# Shaping a minibinder against a DUF7352 domain-containing protein

The target is a DUF7352 domain-containing protein: MKVFKYPLEVRSNVLTVPFGAQILSVGQQNGQLCLWALVEPDARDVQIEITVVGTGWDIKGSLADFVDGFLGTVQVGAFVWHVFDTTMGAPHE

The starting minibinder is: SYEEIFLKLLKSLGEDAKEVEELSRKNPEVRRLVRNYLEKHGDSFYLADPFYQLSKRFRKRGDLKVAKAFEKALKKALKTEDKTKKLWEKLKKQ

Here is the predicted structure of the unmutated complex.
């Protein structure tokens, strides 16, 4: 097993990760919003979706789906970002 | 629909997937989440992944009975991975 780092952008991220990846934390490194996961590197690739929003932004979708997927809040400079695993959420338009 | 094909797949996985098959038909929240996953990922997903994602989601909610049902189906899907993938492809063609 290894810990992999995934840089995140604001709004929607579709990440390719090894199957069975366990998200450990979200944070920032050198001003870059990141996600760290414990993975088995040789597992098959799967897709997950990570959604990043700022405080006060309008969020479209199910309250329950976002709450279920909440990973954490990260301050990056003057900005505060809220990070959600939205893999199980409704398809985007 | 991928949902209908997935339900047929669950039935063919046998006893280890029986509770998941019943939940996918009878429990509205399970049905909604399965439908969302299949609509988002289509036919280009790793077949074990929906069982893993749903188990993880229900564990986070504290619903361990549902989570364990999906974990049991996950173990079966992994054990019979090649056969399960062939069946999925066959069912897609009808």
């Amino acid at each position: 097993m290894k810990v992999f780092k995934y840089p995140l952008e604001v709004r929607s991220n579709v990440l390719t990760v090894p199957f069975g990846a366990q998200i450990l934390s979200v944070g920032q490194q050198n001003g870059q919003l990141c996600l760290w996961a414990l993975v088995e590197p040789d597992a098959r690739d799967v897709q997950i979706e990570i959604t990043v929003v700022g405080t006060g932004w309008d969020i479209k979708g199910s309250l329950a789906d976002f709450v279920d997927g909440f990973l954490g809040t990260v301050q990056v400079g003057a900005f505060v970002w809220h990070v959600f695993d939205t893999t199980m959420g409704a398809p985007h338009e | 629909s991928y949902e209908e094909i997935f339900l047929k797949l669950l039935k063919s996985l046998g006893e280890d997937a029986k509770e998941v098959e019943e939940l996918s038909r009878k429990n509205p929240e399970v049905r909604r989440l399965v439908r969302n996953y299949l609509e988002k990922h289509g036919d280009s997903f790793y077949l074990a992944d929906p069982f893993y994602q749903l188990s993880k989601r229900f564990r986070k909610r504290g619903d361990l009975k549902v989570a364990k049902a999906f974990e049991k189906a996950l173990k079966k899907a992994l054990k019979t991975e090649d056969k399960t993938k062939k069946l999925w492809e066959k069912l897609k063609k009808q």

All structures and binding effects here are computed predictions, not measurements.

## Binder helices 3 and 4

The interface with the target after replacing K with N at binder position 40 is plausibly as stable as before, so the starting design remains the running best. In helix 3, K40 forms a salt bridge with target E49 and hydrogen bonds to the target backbone at T86 and G89. The shorter, neutral N40 loses the bridge but bonds to the backbone at T87 and G89, suggesting that the charge is dispensable.

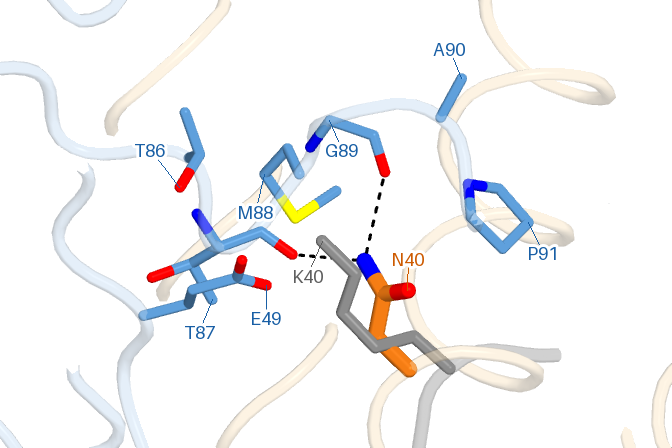
K to N at position 40 near target E49 and T86 to P91, with the old side chain gray, the new one orange and target residues blue. In every panel, a dashed line is a polar contact in that particular model; some don't hold up in repeat predictions, and the text doesn't count them.

The next mutant combines L to F at position 33, H to N at 41, D to F at 49 and K to G at 93. It is dropped, with weaker predicted binding. Binder F49 adds target T87 to its neighbours F19 and V46, but binder N36 and Y37 lose their hold on target M88 to A90. No single replacement can be blamed.

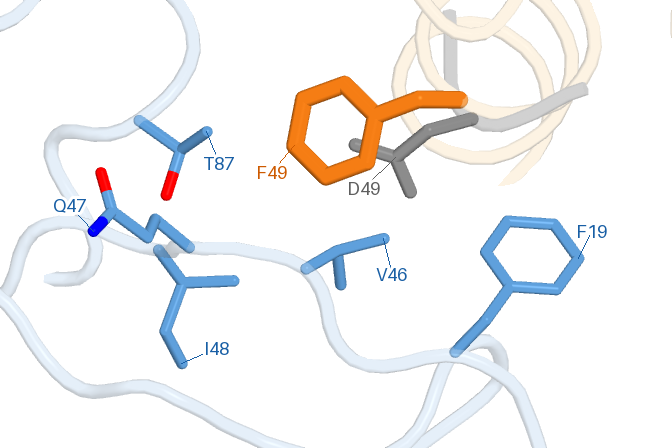
D to F at position 49, with target F19, V46 and T87.

Modeling suggests that N to F at position 36, K to E at 56, K to M at 60 and L to M at 74 together greatly loosen binding. No reliable binding arrangement emerges, so new contacts cannot be read. Previously, binder N36 lay against target G89 and A90, and binder K60 bonded to the backbone of target D68.

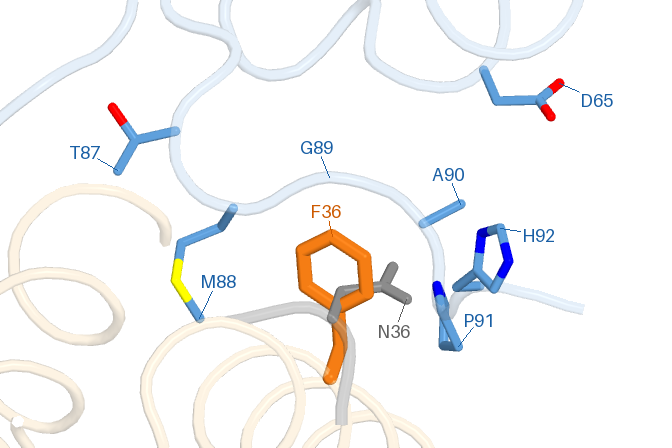
N to F at position 36, with target M88 to P91.

## The target's D65, D68 and F19

After R to Q at position 57, in helix 4, the interface is plausibly less stable. Glutamine still touches target M88 and hydrogen bonds to target D68, but cannot keep arginine's salt bridge to D68. This acidic patch probably prefers a positive partner.

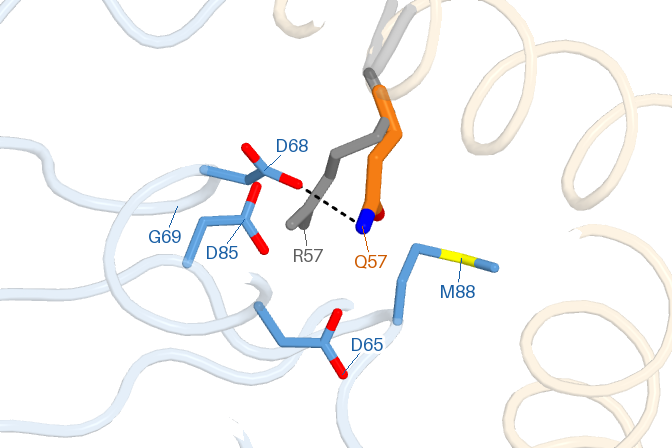
R to Q at position 57, with target D65, D68 and M88.

The mutant with Y to F at position 52 is a keeper: it is predicted to bind better and becomes the running best. Removing the hydroxyl from this helix 4 ring costs a hydrogen bond to the backbone of target G20. The ring still rests against target F19 and G20 and now reaches Q22, while binder K56 gains a salt bridge with target D85. The ring's fit may matter more than the lost bond.

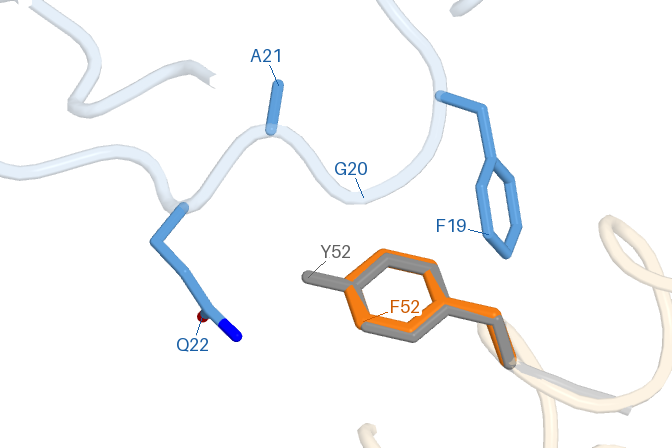
Y to F at position 52, with target F19, G20 and Q22.

The modeled complex suggests that A to W at position 48, also in helix 4, loosens binding. Alanine sits snugly against target F19, whereas the much larger tryptophan only grazes it, and binder E81 loses its salt bridge with target R44. There may be too little room for the big ring.

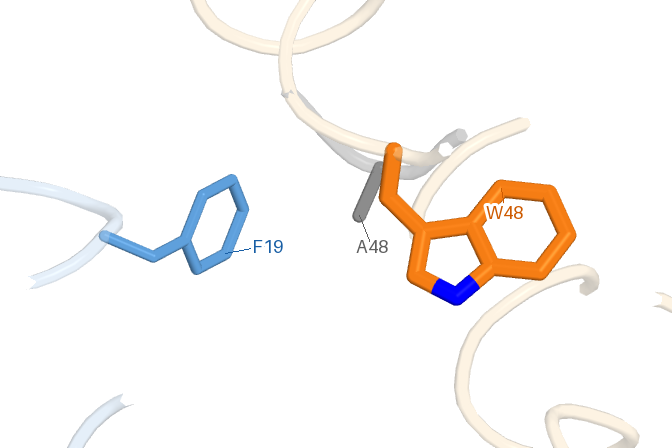
A to W at position 48, with target F19.

## From the target's Q47 and E49 to D68

With H to L at position 41, in helix 3, the interface is plausibly less stable. Histidine lies against target Q47, but leucine finds no lasting partner, and neighbouring binder K40 loses its backbone bond to target G89. The replacement may unsettle nearby contacts.

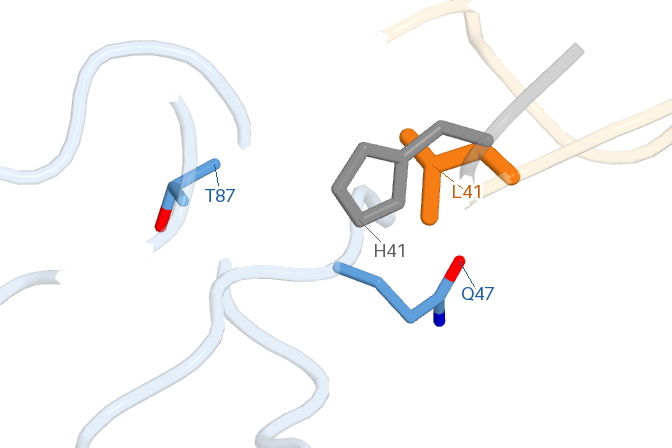
H to L at position 41, with target Q47 and T87.

The mutant with K to I at position 40 brings no predicted gain or loss and is set aside. Isoleucine gives up the salt bridge to target E49 and the backbone bonds to target T86, T87 and G89. New contacts from binder D49 to target R44 and binder L78 to target F19 may compensate. Again, lysine looks replaceable.

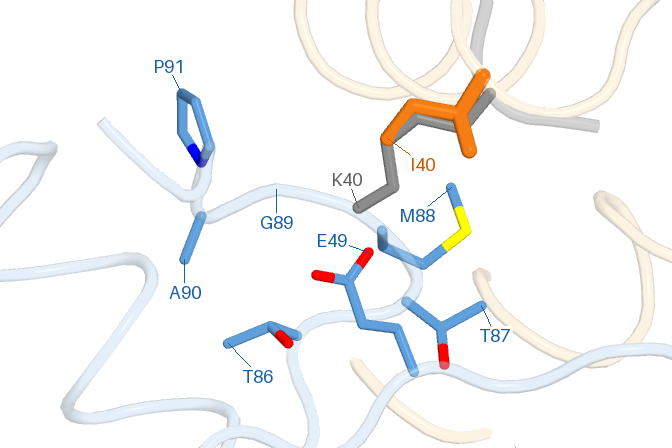
K to I at position 40, with target E49, T86, T87 and G89.

The model suggests that R to K at position 57 tightens binding, making this mutant the running best. In the design carrying F52, arginine forms salt bridges with target D65 and D68. Lysine keeps both but loses contact with target M88. Retaining the charge fits the chemistry, though the contacts do not explain the gain.

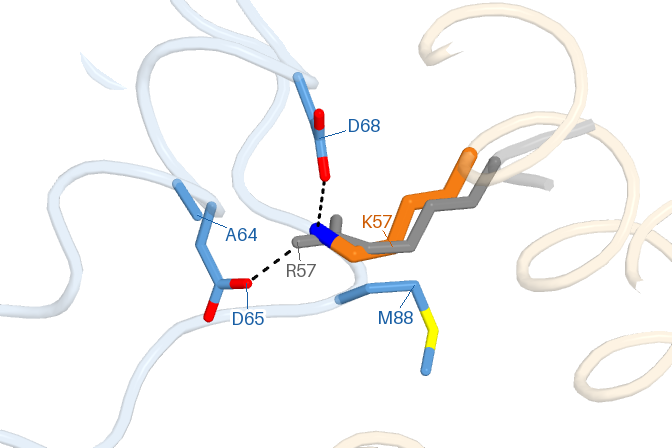
R to K at position 57, with target D65, D68 and M88.

After L to F at position 33, F to L at 52, K to R at 60 and K to E at 79, the interface is plausibly far less stable. The model finds no convincing placement for the binder. The replacements alter side chains facing target M88, F19 and D68 all at once, so the cause stays open.

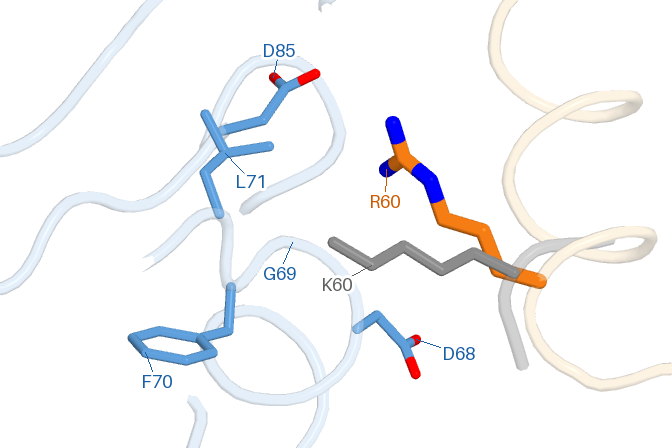
K to R at position 60, with target D68 and F70.

The mutant with H to Y at position 41 is dropped, as it is expected to bind worse. Tyrosine makes fuller contact with target Q47 than histidine does. Elsewhere, however, binder E81 loses its salt bridge to target R44, and binder K85 comes near that same positive residue. These distant changes may outweigh the local gain.

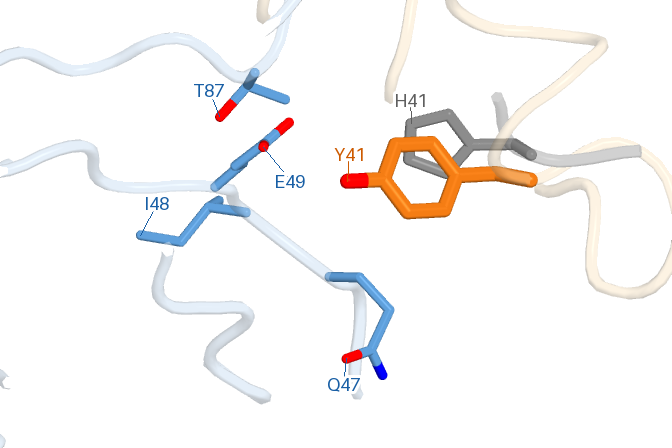
H to Y at position 41, with target Q47 and T87.

## Around the target's F19, T87 and M88

In the modeled complex, L to M at position 74, in helix 5, leaves binding about unchanged and is not kept. Flexible methionine settles against target F19, which leucine only brushes. Binder K40 meanwhile loses backbone bonds to target T86 and T87, possibly cancelling the benefit.

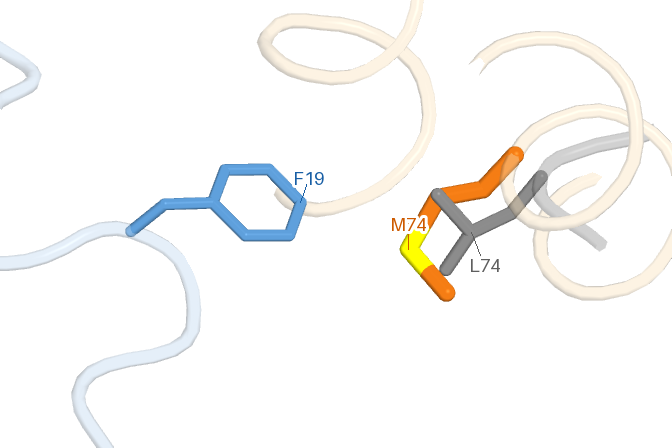
L to M at position 74, with target F19.

With H to Y at position 41, P to L at 50, L to F at 54 and K to R at 57, the interface is plausibly more stable, and all four enter the running best. Binder Y41 now lies against target T87 and bonds to its backbone. Binder F54 and R57 both touch target M88, and R57 forms a salt bridge with target D85 in place of lysine's bridges to D65 and D68.

Binder L50 has no lasting target contact, though replacing proline could steady helix 4. Credit cannot be divided, and the earlier single mutants favored H over Y at 41 and K over R at 57, so context seems to matter.

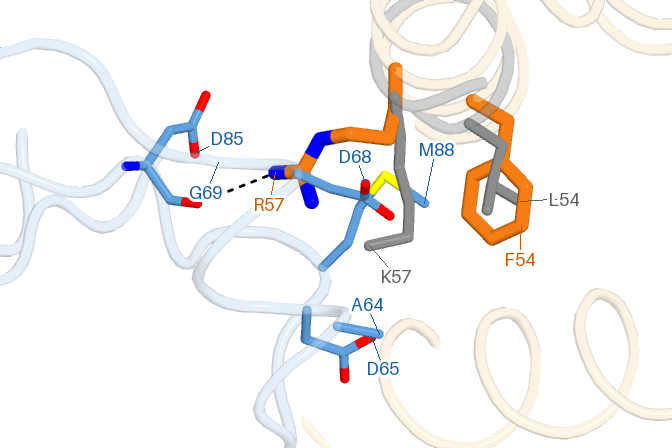
K to R at position 57 and L to F at 54, with target D68, D85 and M88.

The mutant with R to Q at position 57, made on this new background, is dropped for weaker predicted binding. Glutamine keeps contact with target M88 but loses target D68 and D85. The acidic partner has changed, yet charge again appears to matter.

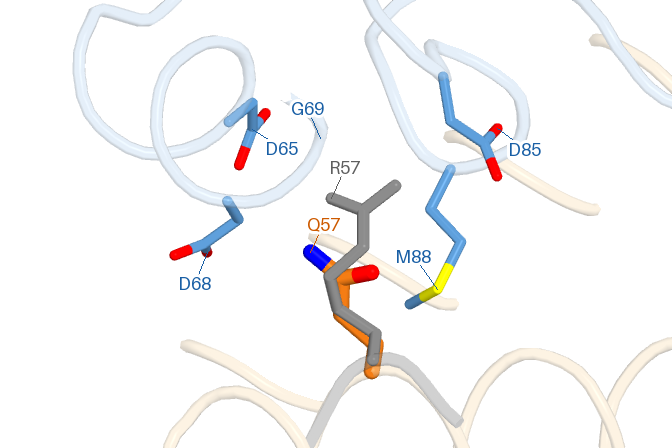
R to Q at position 57, with target D68, D85 and M88.

Modeling suggests that Y to S at position 41 makes little difference to binding, so tyrosine stays. Small serine loses the contacts with target T87, while binder Y46 gains contacts with target F19 and V46. Tyrosine therefore seems unlikely to explain the earlier combined gain by itself.

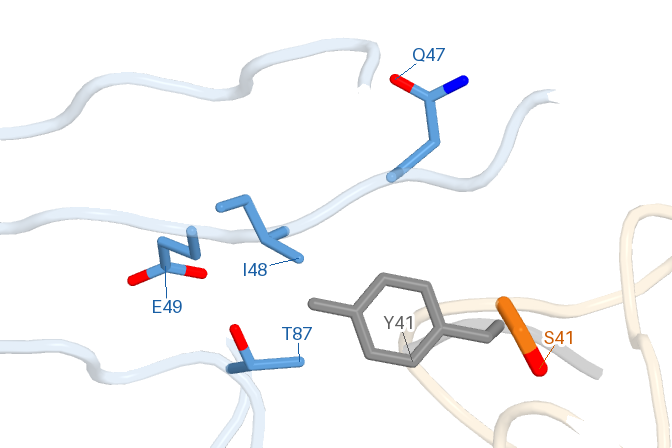
Y to S at position 41, with target Q47 and T87.

## The target's C-terminal loop and the patch at R44

After L to F at position 33, N to D at 36, K to F at 40 and K to A at 56, the interface is plausibly far less stable. Binder F33 and D36 only skim the target, and F40 touches target E49 without lysine's salt bridge or backbone bonds. Position 40 tolerated single replacements, so the broader loss of grip on target M88 to P91 is a likelier explanation.

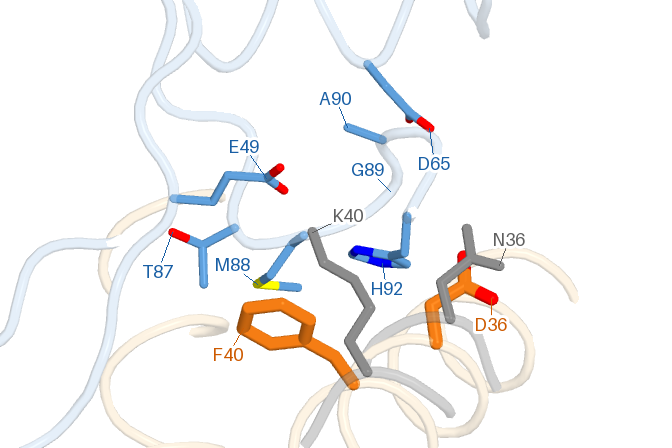
K to F at position 40 and N to D at 36, with target E49, M88 and G89.

The mutant with R to M at position 57 is expected to bind worse and is dropped. Methionine preserves the nonpolar contact with target M88 but loses target D68 and D85. Even with binder K56 taking over a salt bridge to D85, a long uncharged chain seems insufficient here.

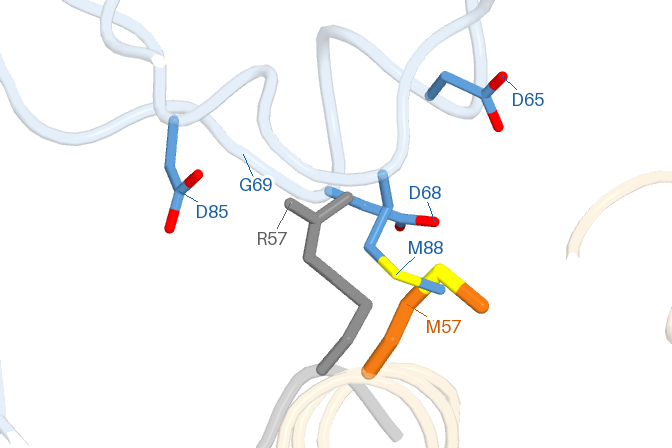
R to M at position 57, with target D68, D85 and M88.

The modeled complex suggests that A to K at position 48 greatly loosens binding. Lysine still touches target F19 but brings a positive charge close to target R44, and binder L78 loses contact with F19. Repulsion probably adds to the crowding inferred for tryptophan.

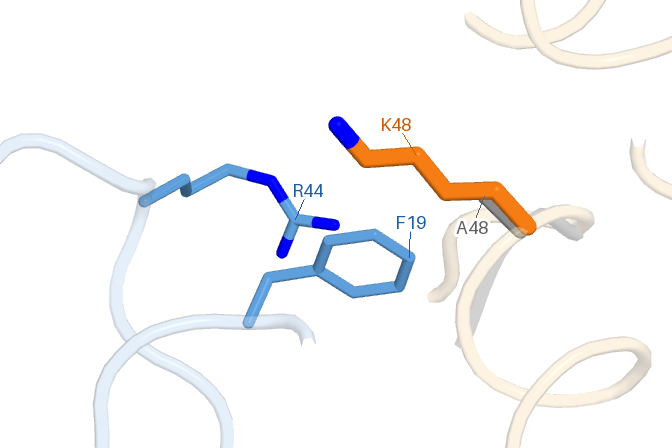
A to K at position 48, with target F19 and R44.

With R to W at position 32, N to F at 36, A to N at 48 and L to K at 78, the interface is plausibly far less stable. The binder shifts on the target. Its W32 meets target P91 instead of forming a salt bridge with D65, and its F36 moves to target M88. Polar side chains at 48 and 78 now face target F19, probably a poor match, though no replacement is isolated.

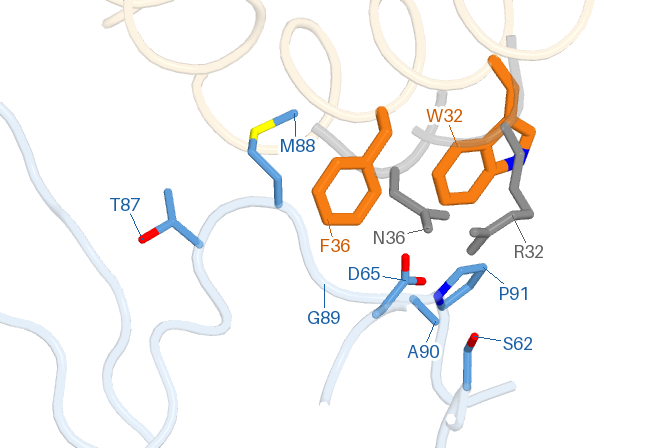
N to F at position 36 and R to W at 32, with target D65, M88 and P91.

## The whole interface

The best design overall carries H to Y at position 41, P to L at 50, Y to F at 52 and L to F at 54, with position 57 back at R. It is predicted to bind far better than the start, through a confidently modeled interface.

Its sequence is: SYEEIFLKLLKSLGEDAKEVEELSRKNPEVRRLVRNYLEKYGDSFYLADLFFQFSKRFRKRGDLKVAKAFEKALKKALKTEDKTKKLWEKLKKQ

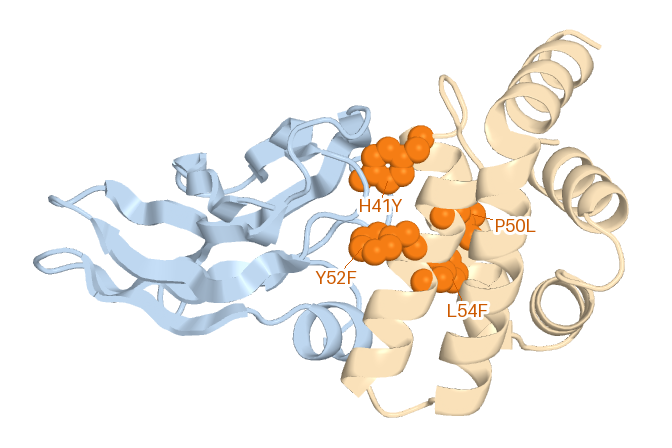
The final complex, with the target pale blue, the binder pale orange and side chains that differ from the start as orange spheres.

The predictions favor nonpolar contact at two sites. Target F19 suits a small alanine at binder position 48 and phenylalanine at 52, with binder L78 alongside. Target M88 is covered by binder L33, Q53, F54 and R57, while binder N36 follows the adjoining loop.

They also favor complementary charge. Binder position 57 does best with K or R, and binder R32 and R61 pair with target D65 and D68. Binder D49 and E81 pair with target R44. Position 40 is more forgiving, and the effect at 41 depends on context.

The predictions argue against an uncharged residue at 57 and a bulky or positive one at 48. Combinations containing F at 33 or replacing N36 also fare poorly, although neither change is tested alone.